# Binding a helix and a strand edge in a DUF1093 protein

A long, greasy helix and a set of strands studded with tyrosines and lysines ask for different chemistry from one small binder. It must cover hydrocarbon in one place and, in another, compensate polar groups for the water they lose. This is the problem posed by the DUF1093 domain-containing protein of Pediococcus acidilactici.

Target sequence: MGKKGLLLALISVLLLTFWKYYDDNYRYDTAYAVVKENPKAKRHIWRDEKNHQEVSYTFKYKFHFVLNNGEERDINYYLVKDKPVPLKMGKIVKAGINKEYVISKLQGVAGGHLPDNVKQKLE

The starting minibinder has 68 residues, forming two helices joined by a loop.

Starting sequence: LKEEILKAVDEFEEFFIKLTIDNFFGGVDDDPKAYQLQGLILLKKHRKFFKSIRKFVKETFKIIDSLN

A model of the two together, with the target as the first chain:
Amino acid sequence: MGKKGLLLALISVLLLTFWKYYDDNYRYDTAYAVVKENPKAKRHIWRDEKNHQEVSYTFKYKFHFVLNNGEERDINYYLVKDKPVPLKMGKIVKAGINKEYVISKLQGVAGGHLPDNVKQKLE
Amino acid sequence: LKEEILKAVDEFEEFFIKLTIDNFFGGVDDDPKAYQLQGLILLKKHRKFFKSIRKFVKETFKIIDSLN
């Protein structure tokens, strides 16, 4: 295999690798869940670059997501905030998910904007 | 040409870092300071991944440069 052949192979491998890396980490399905947990905040104390004490709070959720096609997945979600205020019980959220985690921000959704097959499963 | 490929790899790394920041940080539950912990995990993952890619590119060019 000559120099040109190796160079083309390198470029091809890089392009395929980046496409797979993108698909593995950012391809998502739209899904909906209801906040059914009120977890205790796990408090963390840390110091910023100016040595000021900072406090953050972690909330662990296990969401039961319903996808647009009716498929259901349980996904762990770790919310970090600077105040000990969890998500509101009963809130309906929309997000992009993959098989392992939530890829997007949680968006509040009114019940009337749910797909019919999703609405039945969330109730 | 090696330098051009490595620069392109750096640009892809910047792209994935920006995607992670845009998707996992800020604006959660109407709180601009809230974020998902997975975002930090992904930033570390991107750093390790692109370090490996740069190593792979450099090793491949050692082979290319050894051909007459």

All structures and outcomes here come from computed comparisons of modelled interfaces, not from measurement. Each mutant is made from the incumbent, the best binder so far, and judged against it.

## The second helix and the loop

Gain, loss or no change from Lys45 to Phe with Val57 to Ser?

Prediction: Loss. Binder position 45 trades a hydrogen bond to target Asn25 for packing against Tyr21, while the serine only grazes target Leu14, which valine covered. Neither mutation is tested alone.

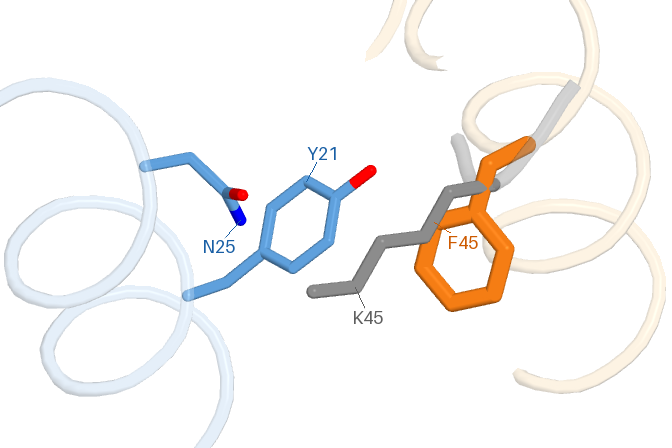
Lys45 to Phe, with the old side chain gray, the new one orange, and target Tyr21 and Asn25 blue. Each close-up shows one of several predicted models, with close polar atoms joined by dashes; the description keeps to bonds found in a majority of the models.

Is binding enhanced by the Gln38 to Asn mutant?

Prediction: No, diminished. Glutamine rests against target Tyr101, which the shorter asparagine scarcely reaches. Binder Phe24 also loses that ring, so reach probably matters here.

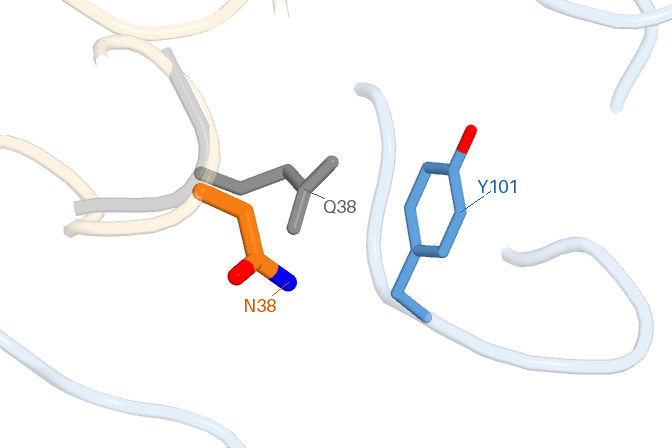
Gln38 to Asn beside target Tyr101.

If you try Ala34 to Leu, what outcome would you anticipate?

Prediction: A decline. Leucine keeps alanine's contact with target Lys81 and adds Leu79, but binder Val28 loses Leu79 and binder Gly26 loses its hydrogen bond to target Lys105. The extra bulk may displace the loop.

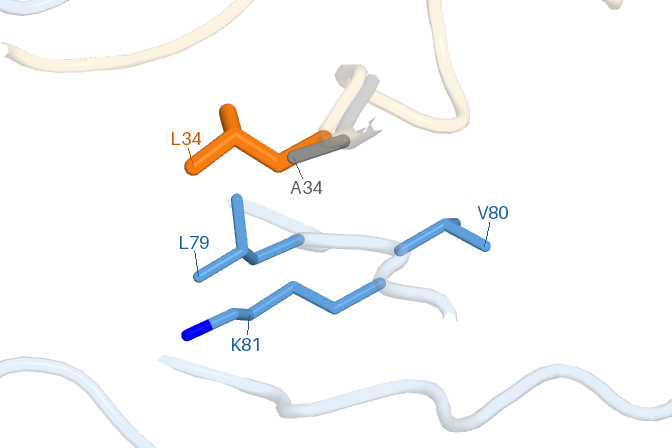
Ala34 to Leu beside target Leu79, Val80 and Lys81.

What is the expected effect of Phe12 to Lys with Gln36 to Tyr?

Prediction: Diminished binding. Lysine still meets target Phe18 but brings charge to an oily surface. Tyrosine keeps target Tyr77 while shifting its hydrogen bond from the backbone of Val102 to that of Leu106. Either mutation could be responsible.

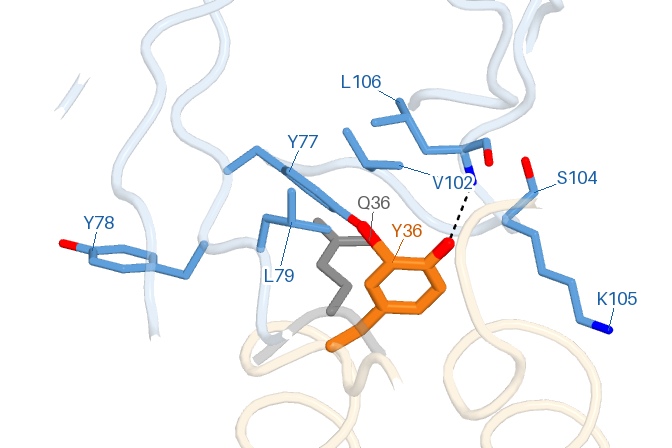
Gln36 to Tyr among target Tyr77, Val102, Lys105 and Leu106.

How does the Tyr35 to His mutant stack up against the incumbent?

Prediction: Behind it. Both residues lie against target Val80 and pair with its backbone, so local contacts do not explain the result. Nearby, binder Asp29 exchanges its salt bridge with target Lys81 for hydrogen bonds to the target backbone.

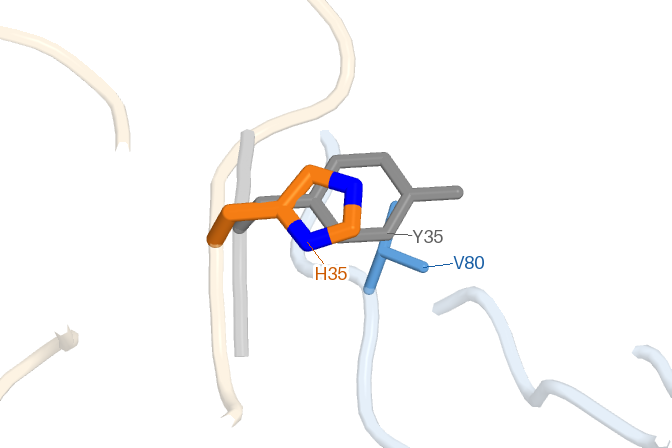
Tyr35 to His beside target Val80.

Gain, loss or no change from Ile53 to Phe?

Prediction: No change. Position 53 moves from target Phe18 to Leu14 and Thr17, and other binder phenylalanines swap places on Phe18. Hydrophobic packing seems merely redistributed.

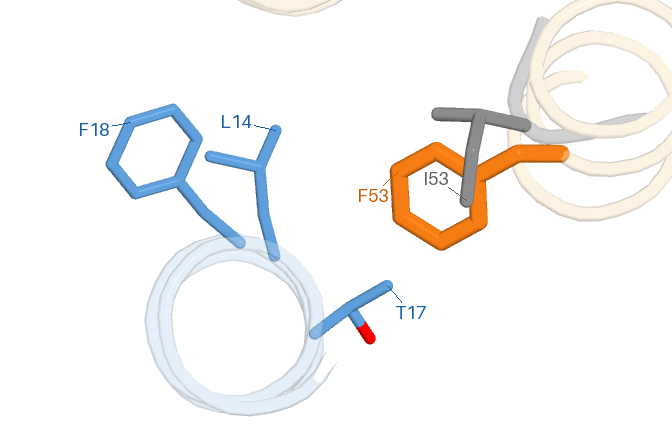
Ile53 to Phe beside target Leu14, Thr17 and Phe18.

## The loop along the target's strands

Is binding enhanced by Val28 to Glu with Gln36 to Asn?

Prediction: Yes, enhanced, and both mutations enter the incumbent. Valine touched only target Leu79. Glutamate also lies along Tyr77 and Lys105, and hydrogen-bonds to Tyr77 and the Leu106 backbone. Asparagine retains glutamine's contact with target Tyr77 and its bond to the Val102 backbone. The new contacts point to glutamate, although this pair cannot assign the credit.

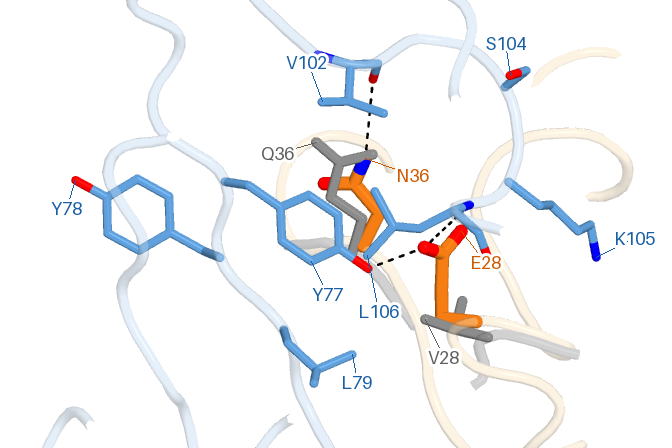
Val28 to Glu and Gln36 to Asn among target Tyr77, Leu79, Val102, Lys105 and Leu106.

What would you anticipate from Ala34 to Leu with Val57 to His?

Prediction: A decline. Leucine again reaches target Leu79, and the binder loses hydrogen bonds to target Lys105 and Tyr77, consistent with crowding of the loop. Histidine, which meets target Leu10 in place of Leu14, may also contribute.

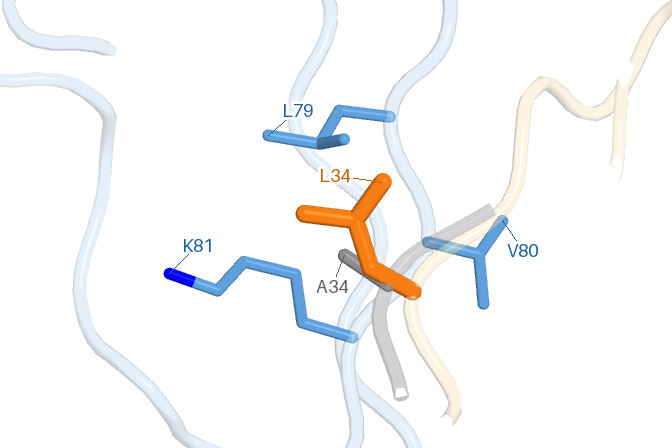
Ala34 to Leu near target Leu79, Val80 and Lys81.

What is the expected effect of Tyr35 to Trp with Ile53 to Met?

Prediction: Essentially none. Tryptophan preserves the packing and backbone pairing with target Val80, while flexible methionine keeps target Phe18 and adds Thr17. Both seem adequate substitutes, but neither is kept.

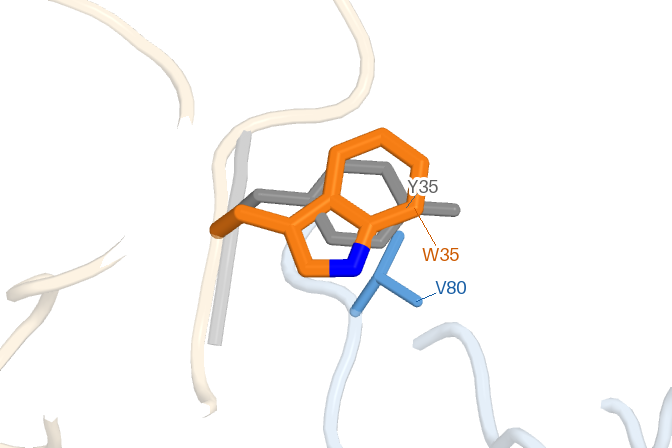
Tyr35 to Trp beside target Val80.

## The target helix's aromatic end and the nearby strands

How does the His46 to Asp mutant compare with the incumbent?

Prediction: Ahead of it, so Asp46 is carried forward. Histidine both packed against and hydrogen-bonded to target Tyr21 and Tyr26. Aspartate gives up the packing, keeps the bonds and adds a backbone-mediated bond with Tyr21. A compact carboxylate may be the better partner for tyrosine hydroxyls. The binder's first helix also gains contacts with target Ile11, Leu15 and Phe18.

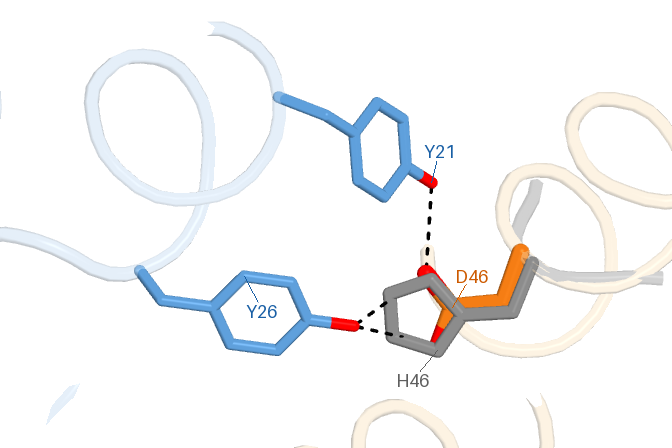
His46 to Asp beside target Tyr21 and Tyr26.

Gain, loss or no change from Lys33 to Asp with Asp46 to Asn?

Prediction: Loss. Binder position 33 goes from a salt bridge with target Asp82 to facing it with like charge. Asparagine keeps the bonds to target Tyr21 and Tyr26 but is neutral. Repulsion is a plausible cause, though the charge removed at 46 may also matter.

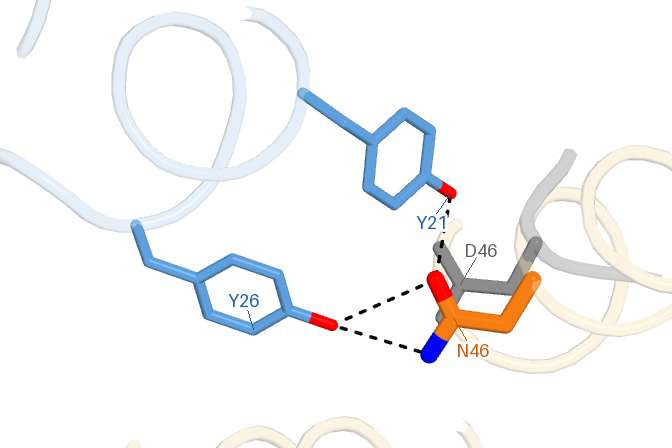
Asp46 to Asn beside target Tyr21 and Tyr26.

Is binding enhanced by Asn23 to Glu with Val57 to Ile?

Prediction: No, essentially unaltered. Glutamate only brushes target Ile103, where asparagine sat closely, and isoleucine keeps target Leu14 but lets go of Leu10. The lost contacts appear dispensable.

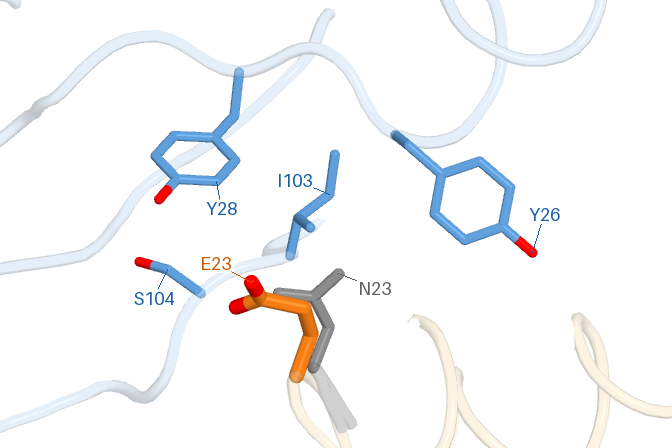
Asn23 to Glu near target Tyr26, Tyr28, Ile103 and Ser104.

If you try Glu3 to Asp with Phe12 to Ile, what would you anticipate?

Prediction: Essentially no change. Neither acid at binder position 3 has a lasting contact with the target. Isoleucine loses target Leu15 but still covers Phe18, suggesting that a smaller hydrophobic group suffices.

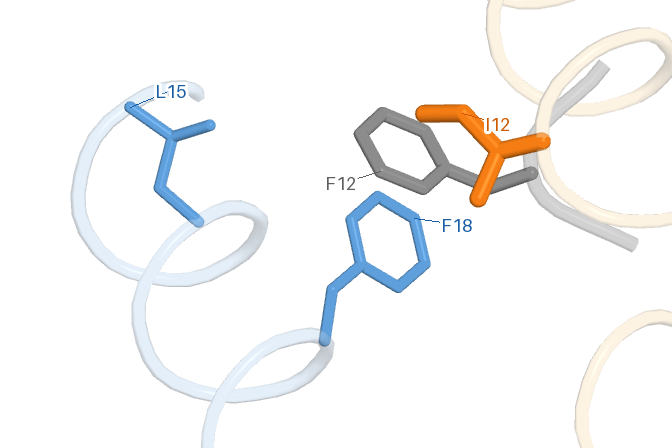
Phe12 to Ile beside target Leu15 and Phe18.

What is the expected effect of Phe24 to Ile with Ala34 to Lys?

Prediction: Greatly diminished binding. The phenylalanine ring lay against target Tyr101 and Ile103, whereas isoleucine hardly engages the target. Lysine adds bulk at target Leu79 and positive charge beside Lys81. Both mutations look costly, and their shares cannot be separated.

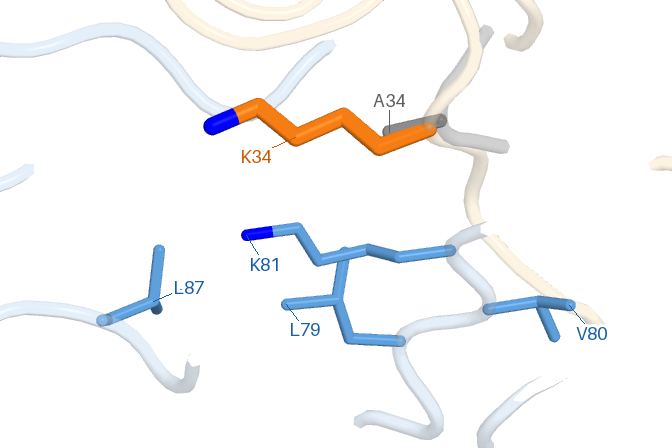
Ala34 to Lys near target Leu79, Lys81 and Leu87.

## Along the target helix

How does Val9 to Ile with Thr60 to Glu stack up against the incumbent?

Prediction: Roughly level. Binder position 9 stays at the fringe of target Phe18. Glutamate touches target Leu10 as threonine did, perhaps through its methylene groups with the charge left in water.

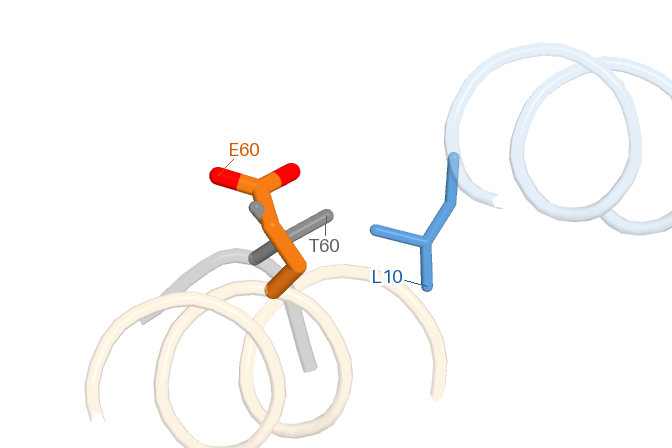
Thr60 to Glu beside target Leu10.

Gain, loss or no change from Leu42 to Met with Val57 to Ser?

Prediction: No change. Methionine takes over leucine's contacts with target Asn25 and Tyr26, while serine largely withdraws from target Leu10 and Leu14. That tolerance casts suspicion on Lys45 to Phe in the first mutant, although the background differs.

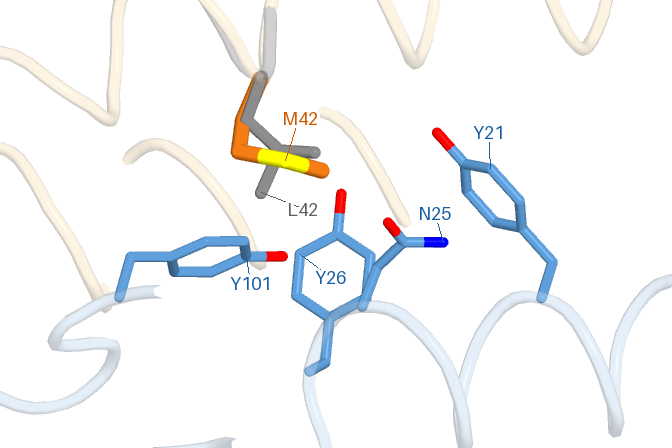
Leu42 to Met among target Tyr21, Asn25, Tyr26 and Tyr101.

## The strand edge

Is binding enhanced by the Glu28 to Asp mutant?

Prediction: No, diminished. Aspartate retains the charge and the hydrogen bonds to target Tyr77 and Leu106, but no longer packs against Tyr77 or Leu79. Glutamate's extra methylene therefore seems to supply useful contact.

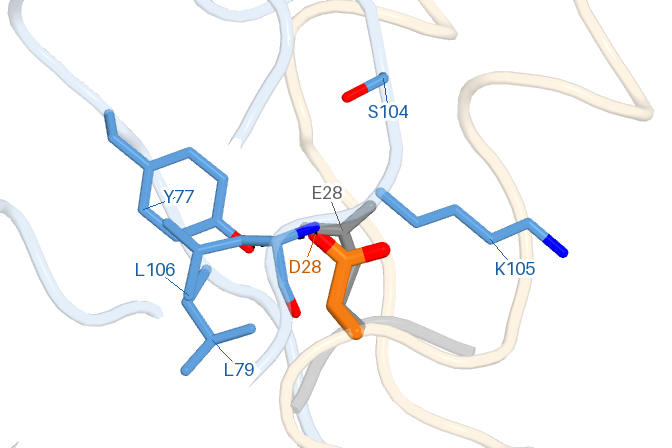
Glu28 to Asp among target Tyr77, Leu79, Lys105 and Leu106.

What would you anticipate from Leu37 to Gln?

Prediction: Essentially no change. Like leucine, glutamine pairs with the backbone of target Tyr78 and lies against Tyr78 and Val80. This position probably works largely through its main chain.

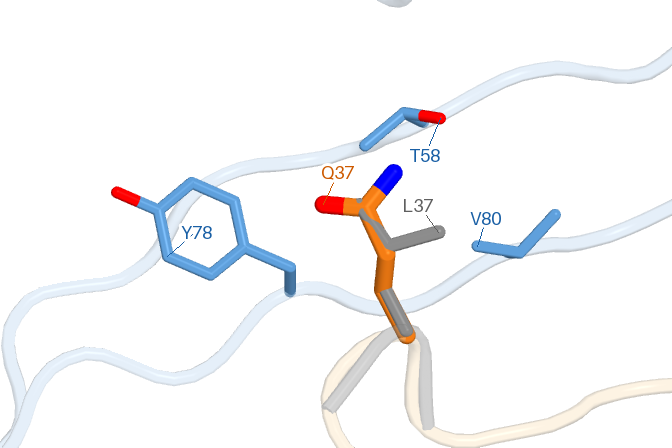
Leu37 to Gln near target Thr58, Tyr78 and Val80.

## The whole interface

The best design carries Val28 to Glu, Gln36 to Asn and His46 to Asp. Its interface is modelled with confidence, and it is predicted to bind far better than the start.

Final sequence: LKEEILKAVDEFEEFFIKLTIDNFFGGEDDDPKAYNLQGLILLKKDRKFFKSIRKFVKETFKIIDSLN

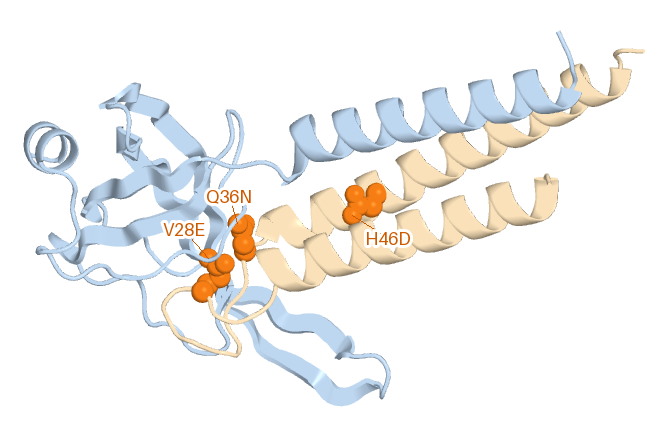
The final complex, with the target pale blue, the binder pale orange and the side chains that differ from the start as orange spheres.

At the target's strands, the predictions favor glutamate at binder position 28, long enough to combine packing with hydrogen bonds, accompanied by Asn36. They also favor keeping a small Ala34, backbone pairing at 35 and 37, and Gln38 reaching target Tyr101. Paired mutations suggest, less firmly, retaining the binder's aromatic Phe24 and its Lys33 opposite target Asp82.

Along the target helix, they favor aspartate at binder position 46 to accept hydrogen bonds from target Tyr21 and Tyr26, with a mostly hydrophobic face over the remainder. Binder positions 12, 42, 53, 57 and 60 allow some variation.

The changes to avoid are bulk at binder position 34, shorter side chains at 28 or 38, and histidine at 35. Lysine at 12, aspartate at 33, tyrosine at 36 and phenylalanine at 45 are also suspect, though each appears only alongside another mutation.